# Fitting an antibody to an acidic, partly hydrophobic site

How does an antibody grip a surface where carboxylates lie beside a tryptophan and aliphatic side chains? Charged groups need water or polar partners, while hydrocarbon favors burial. The target, an RCK N-terminal domain-containing protein from Marinomonas, poses both problems at once.

Target sequence: MNWLRKIGEQWFLKSKSLPKIIIVGIDTHCYQLAQTLIEHKDAEVVAFIDDEPWTNRTELLGAKVHYPSDMAALVTRKQVRLIIDFDTSEQVPESIQQELQSLPVEQIVLSHAMPQPLTCWRTQILEQLK

Starting antibody Fv: VH: QVQLQESGPGLVKPSETLSLTCTVSGFDIGLGKWHWVRQAPGKGLEWLGVILGIGLRNYNTPFTSRLTISVDTSKNQFSLKLSSVTAADTAVYYCARYEELPLAHWGQGTLVTVSS VL: EIVLTQSPDFQSVTPKEKVTITCRASQSVSNKLHWYQQKPDQSPKLLIKHASTLESGIPSRFSGSGSGTDFTLTINSLEAEDAATYYCQQTYSDLRTFGQGTKLEIK

Predicted starting complex, target first:
């Protein structure tokens, strides 16, 4: 049973050191992407971003929905490595974008115009997290 | 081009359930926020509620006990059910798509009459 | 609930004149106020979003201004096709609300 012990140790170490991410949006693709990343243990989703007041009282896949104005505080407090946004999104105002540029966090902008987008998106995110 | 079309019975008896479907074409329903709005004859617009493709929903306060909004992503449709209707629920019912907070795309509207 | 009060309820207007419609919110809605036009037997049509941003395809004679509680829709040179009912809407709170409407008719 040595291989089961090694799998367990690798799983524990991966879980303990997962990079923290923010996902901008709460549409079906954002949800599916978060679910994929969580299931593969690629990252810890610390927040989803949406600008509507009524969504900010919800929790998706163990992470709360926050306003764009909360992003800088989340990045700092949680040591977020990557912000994932989409090319069709206008959720994050320019003033917040400028604030984020002064922080040690990276941002990736994904496209919906891809074949098999979940697979392609995951690959791009993993490359960015290296 | 995004197009929305309401469908369902135009006549509903009092105390029964009003049921409407909005068919969406030209856009993936999973990516939008989908609204129902109604307008009683000669009256103003009344917001009923919203649903997201992931199933999150929010209803206007007077309707929280009677209203159910649902989404069927496989059919690219979302629906409205309003239970225990009265003559006060007679209205034109619109489905609408939300872009960046305001309602930019509307269906043509369907009149539902509540009468014996 | 945020109440939106439009003024006037009704106005009979002459073509080529400037028309001003106001919307007052019972509490601040920041810039989360939008204007719609509805012609008889038609769906509402978005004119202005976020208080002052003209929607694509809307004639430049329409403009919006204001912030917080006091908002204005202006039609600079009224055309006959502008005869309609106009609604403001706020999206600041959890619950969307519309103003009661302002009906414009041509003299």
């Amino acid at each position: 049973m040595n291989w089961l012990r090694k799998i367990g140790e690798q799983w524990f170490l991966k879980s303990k050191s997962l990079p923290k991410i923010i996902i901008v949006g709460i549409d079906t693709h954002c949800y599916q992407l978060a679910q994929t990343l969580i299931e593969h243990k690629d990252a810890e989703v610390v927040a989803f971003i949406d600008d509507e007041p009524w969504t900010n009282r919800t929790e998706l896949l163990g992470a709360k929905v926050h306003y764009p104005s909360d992003m800088a505080a989340l990045v700092t407090r949680k040591q977020v490595r990557l912000i994932i946004d989409f090319d069709t999104s206008e959720q994050v105002p320019e003033s917040i974008q400028q604030e984020l540029q002064s922080l040690p966090v990276e941002q990736i902008v994904l496209s919906h115009a891809m074949p098999q987008p979940l697979t392609c998106w995951r690959t791009q995110i993993l490359e960015q997290l290296k | 081009q995004v197009q929305l079309q309401e469908s369902g019975p135009g006549l509903v008896k009092p105390s029964e359930t009003l049921s409407l479907t909005c068919t969406v074409s030209g856009f993936d329903i999973g990516l939008g926020k989908w609204h129902w709005v109604r307008q009683a004859p000669g009256k103003g617009l009344e917001w009923l509620g919203v649903i997201l493709g992931i199933g999150l929903r929010n209803y206007n306060t007077p309707f929280t006990s009677r209203l159910t909004i649902s989404v069927d992503t496989s059919k690219n449709q979302f629906s409205l059910k309003l239970s225990s209707v009265t003559a006060a629920d007679t209205a034109v019912y619109y489905c609408a798509r939300y872009e960046e907070l305001p309602l930019a795309h509307w269906g043509q509207g369907t009149l539902v009459t509540v009468s014996s | 609930e945020i109440v939106l009060t439009q003024s006037p309820d009704f106005q009979s207007v002459t073509p080529k004149e400037k028309v001003t419609i106001t919307c007052r919110a019972s509490q601040s809605v920041s810039n989360k106020l939008h204007w719609y036009q509805q012609k008889p037997d038609q769906s509402p049509k978005l004119l202005i979003k976020h208080a002052s941003t003209l929607e694509s395809g809307i004639p430049s004679r329409f403009s919006g201004s204001g912030s917080g509680t006091d908002f204005t829709l202006t039609i600079n040179s009224l055309e006959a096709e502008d005869a309609a009912t106009y609604y403001c809407q706020q999206t600041y709170s959890d619950l969307r609300t519309f103003g009661q409407g302002t009906k414009l008719e041509i003299k």

Every structure and binding outcome here is a computer prediction, with nothing measured. HC and LC mark the antibody's heavy and light chains, each numbered sequentially. Each candidate is made from, and compared with, the incumbent, the best design so far.

## HC G53→F

HC G53, in CDR-H2, only grazes target T28. Is phenylalanine likely to make the antibody stickier? No, likely far less sticky. The candidate has no reliable placement on the target, perhaps because the loop lacks room for a ring or needs glycine's backbone freedom.

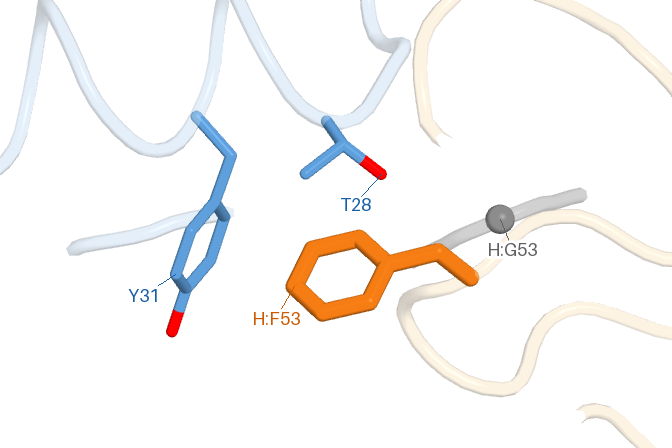
HC G53→F, with the old side chain gray, the new one orange, and target T28 and Y31 blue. In every panel, a dashed line is a polar contact in that particular model; a bond that most other predictions lack is treated as absent in the text.

## HC L31→G and HC N58→S

HC L31, in CDR-H1, rests against target D27, H29 and H112, while HC N58, in CDR-H2, meets target W54. Good or bad for binding: shortening both? Very bad, by prediction. No convincing complex forms. Lost packing is a plausible cause, though either substitution could be responsible.

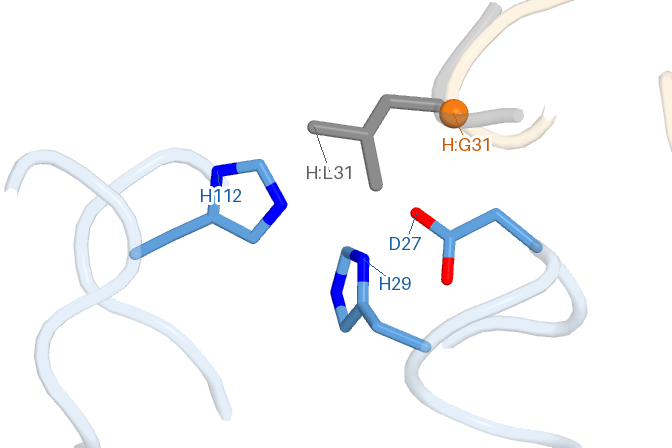
HC L31→G beside target D27, H29 and H112.

## HC I54→T

HC I54, in CDR-H2, nestles among target I26, T28, Y31 and L60. Would you expect threonine to make a better or a worse binder? A far worse one, as modelled, with no dependable binding position. Threonine keeps the branching but is smaller and polar, which probably suits this largely hydrophobic patch poorly.

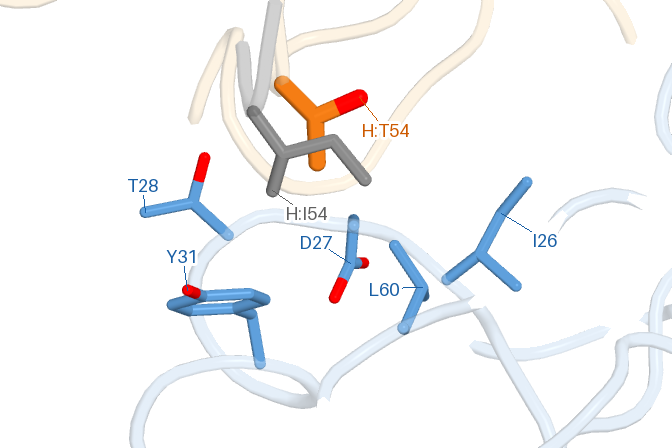
HC I54→T among target I26, D27, T28, Y31 and L60.

## HC L56→I

HC L56, also in CDR-H2, lies against target W54 and T58. Is its isomer likely to tighten the grip? No, the predicted grip is much weaker, and the docking becomes uncertain. Both residues are hydrophobic, so shape probably matters: isoleucine branches closer to the backbone.

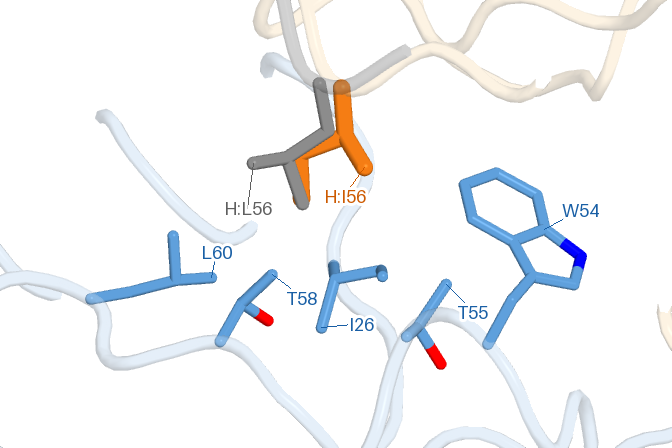
HC L56→I near target I26, W54, T55, T58 and L60.

## HC G30→H and HC K33→L

In CDR-H1, the backbone of HC G30 hydrogen-bonds to target T28, and HC K33 forms salt bridges with target D50 and E52. Is this pair of substitutions good or bad for binding? The prediction is very bad, and offers no trustworthy arrangement. Leucine cannot pair with carboxylates and histidine may disturb the backbone, but their effects are not separated.

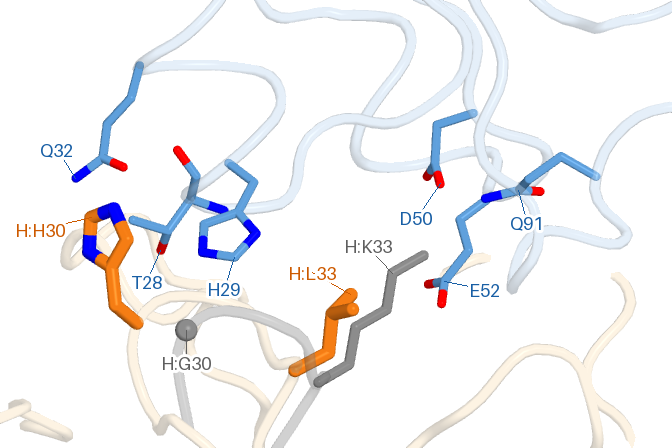
HC G30→H and HC K33→L, overlaid on the incumbent's pose, near target T28, H29, D50 and E52.

## HC G30→R and HC L31→R

HC G30 holds target T28, and HC L31 covers target D27, H29 and H112. Can you judge whether two arginines make a better or a worse binder for this acidic site? A much worse one, computationally. The antibody finds no secure position, suggesting that positive charge alone cannot replace local fit.

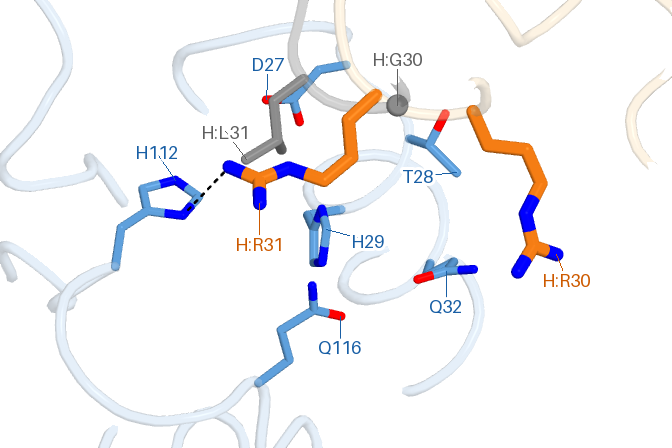
HC G30→R and HC L31→R near target D27, T28, H29 and H112.

## HC G30→N and HC K33→F

Recall the backbone bonds from HC G30 to target T28, and the bridges from HC K33 to target D50 and E52. Are asparagine and phenylalanine likely to be stickier? No, likely far less sticky. New contacts cannot be assigned with confidence. Both candidates that remove this lysine also replace the glycine, so the cost of losing the charge remains an inference.

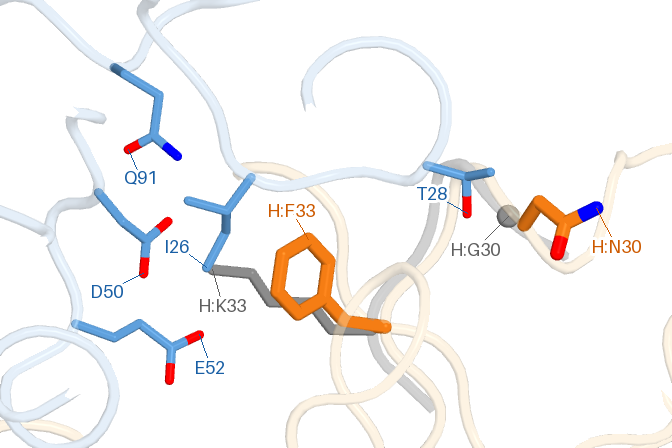
HC G30→N and HC K33→F, overlaid on the incumbent's pose, near target T28, D50 and E52.

## HC I54→T and LC Y92→F

HC I54 contacts target I26, T28, Y31 and L60, whereas LC Y92, in CDR-L3, merely brushes target P53. Good or bad for binding: changing them together? Very bad, in the calculation, which leaves the complex unresolved. HC I54→T alone has a similar effect, so we learn little about LC Y92→F.

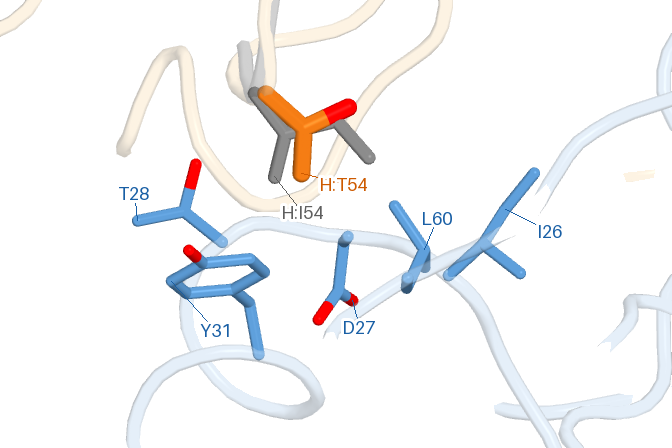
HC I54→T with target I26, D27, T28, Y31 and L60.

## HC Y98→L

HC Y98, in CDR-H3, makes only glancing contact with target E52. Would you call the leucine version a better or a worse binder? A better one, by prediction, and it becomes the incumbent.

Leucine has no consistent target contact, but other contacts shift. HC L101 moves its packing from target E52 to E90. HC E100 escapes the like charge of target E90, although HC E99 approaches that of target E52, and LC D94 loses a hydrogen bond to the backbone of target W54. A smaller residue may let the loop settle, but these mixed changes do not clearly explain the gain.

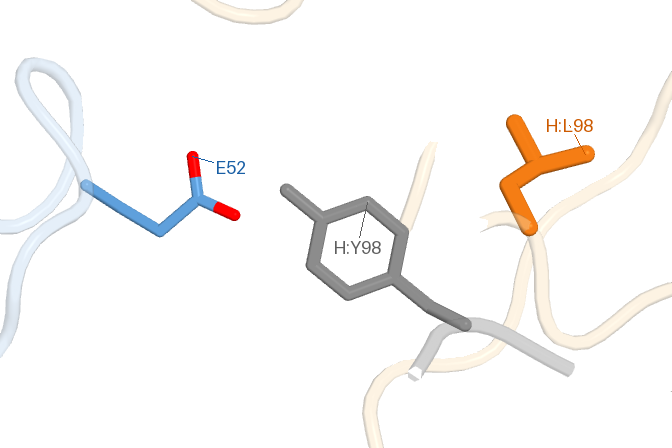
HC Y98→L beside target E52.

## HC L56→G

HC L56 still leans on target W54 and T58. Is glycine likely to make the antibody stickier? No, likely much less sticky, and no credible bound arrangement emerges. Taken with the isoleucine result, this suggests that the position needs both leucine's bulk and its shape.

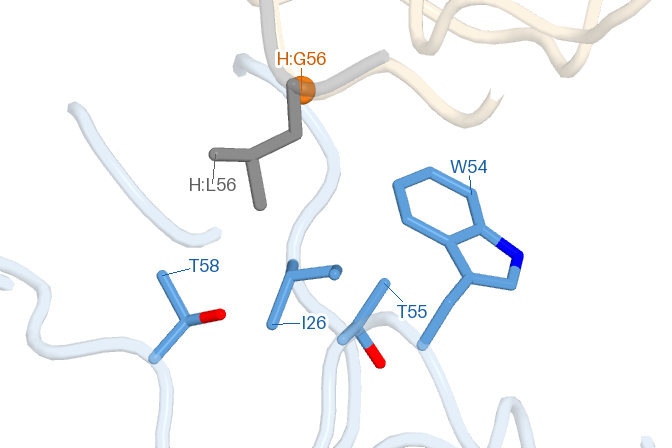
HC L56→G, overlaid on the incumbent's pose, near target I26, W54, T55 and T58.

## HC L98→A and LC D94→S

HC L98 has no lasting target partner, and LC D94, in CDR-L3, sits against target W54. Good or bad for binding: trimming both? Good, as predicted, and both substitutions pass into the new incumbent.

Alanine likewise makes no stable contact, and serine keeps touching target W54. HC K33 switches a salt bridge from target E52 to D51, HC I54 gains target D27, and HC L56 loses target T58. HC E99 leaves target E52, while HC E100 returns near target E90. Removing a negative charge may help against an acidic site, as may less bulk in CDR-H3, but neither substitution is tested alone.

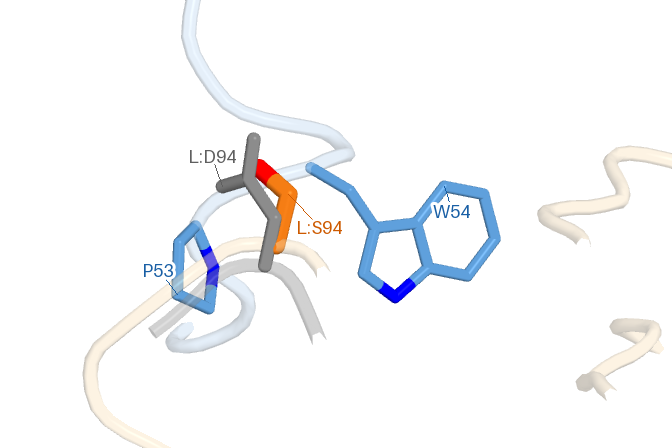
LC D94→S beside target P53 and W54.

## HC I54→F

HC I54 now touches target I26, D27, T28, Y31 and L60. Do you think a larger hydrophobic residue makes a better or a worse binder? A far worse one, as computed. Phenylalanine keeps only target D27 and L60. Since threonine also fares badly, the patch seems to favor a nonpolar side chain of isoleucine's size and shape.

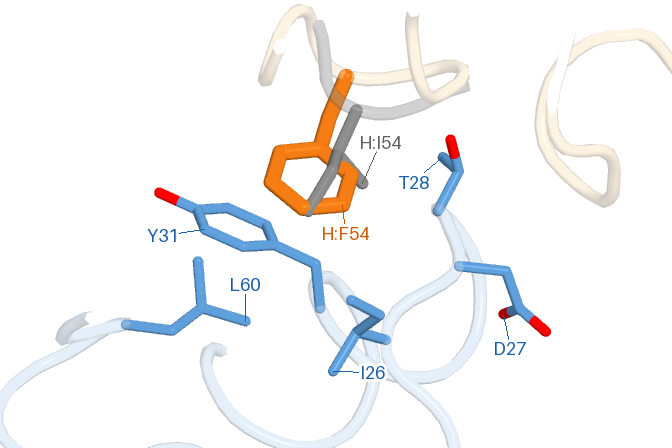
HC I54→F among target I26, D27, T28, Y31 and L60.

## HC R57→T

HC R57, in CDR-H2, just skims target W54. Is threonine likely to add stickiness? No, predicted binding is about unchanged, and the incumbent stays. Threonine's contact is similarly faint, so this side chain probably contributes little.

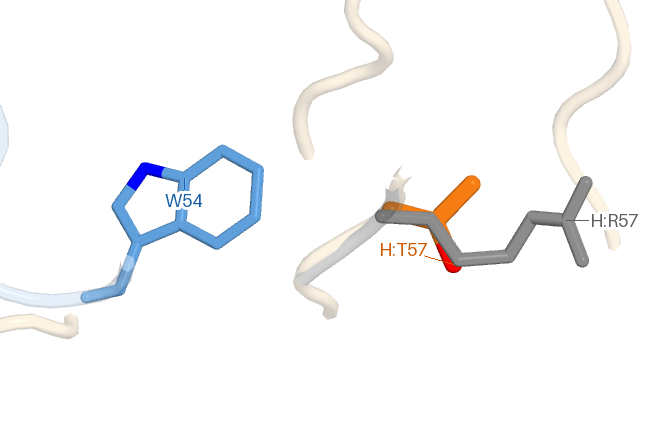
HC R57→T beside target W54.

## LC Y92→A

LC Y92 scarcely reaches target P53. Good or bad for binding: removing its ring? Neither, by prediction, so the incumbent is kept. Alanine also brushes target P53, suggesting that the ring adds little to this interface.

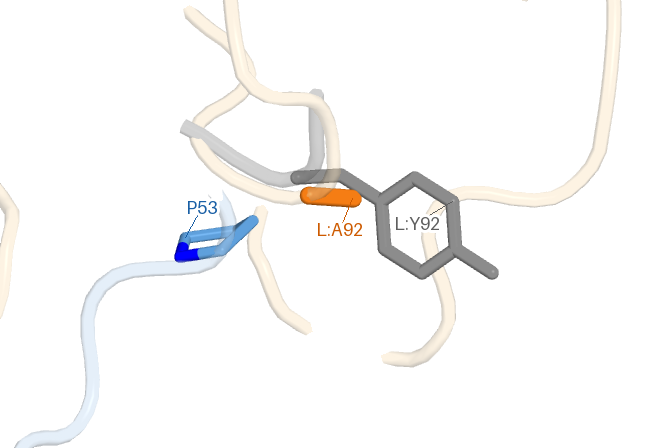
LC Y92→A beside target P53.

## What the target asks of a binder

The best design carries HC Y98→A and LC D94→S, and is predicted to bind far better than the start, with a confidently modelled interface.

Final sequence: VH: QVQLQESGPGLVKPSETLSLTCTVSGFDIGLGKWHWVRQAPGKGLEWLGVILGIGLRNYNTPFTSRLTISVDTSKNQFSLKLSSVTAADTAVYYCARAEELPLAHWGQGTLVTVSS VL: EIVLTQSPDFQSVTPKEKVTITCRASQSVSNKLHWYQQKPDQSPKLLIKHASTLESGIPSRFSGSGSGTDFTLTINSLEAEDAATYYCQQTYSSLRTFGQGTKLEIK

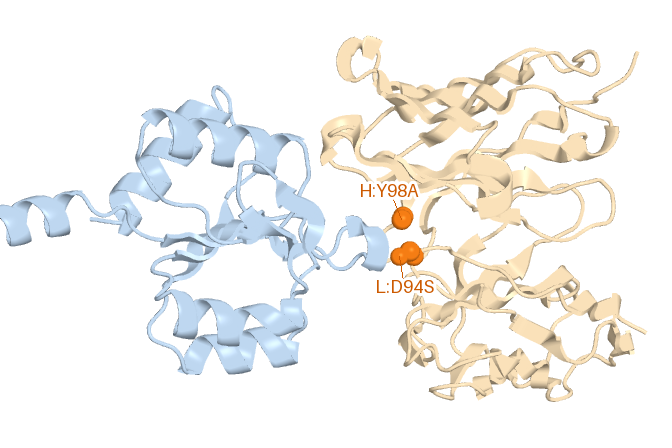
The final complex, with the target pale blue, the antibody pale orange, and side chains that differ from the start as orange spheres.

The predictions favor closely fitted aliphatic residues in CDR-H2: isoleucine at HC 54 against target I26, Y31 and L60, and leucine at HC 56 against target W54. HC V50, HC L52, HC N58 and LC S94 also surround that tryptophan. In CDR-H1, they favor keeping HC G30 for backbone bonding and HC L31 for packing, and the positive HC K33 for target D50 and D51, though these three are only changed in pairs. LC R96, never varied, supplies a positive partner for target E52.

The predictions also favor a residue smaller than tyrosine at HC 98 and possibly a neutral one at LC 94, while HC 57 and LC 92 tolerate smaller side chains. They argue against a bulky ring at HC 53, a polar or aromatic replacement at HC 54, and reshaping or removing the leucine at HC 56.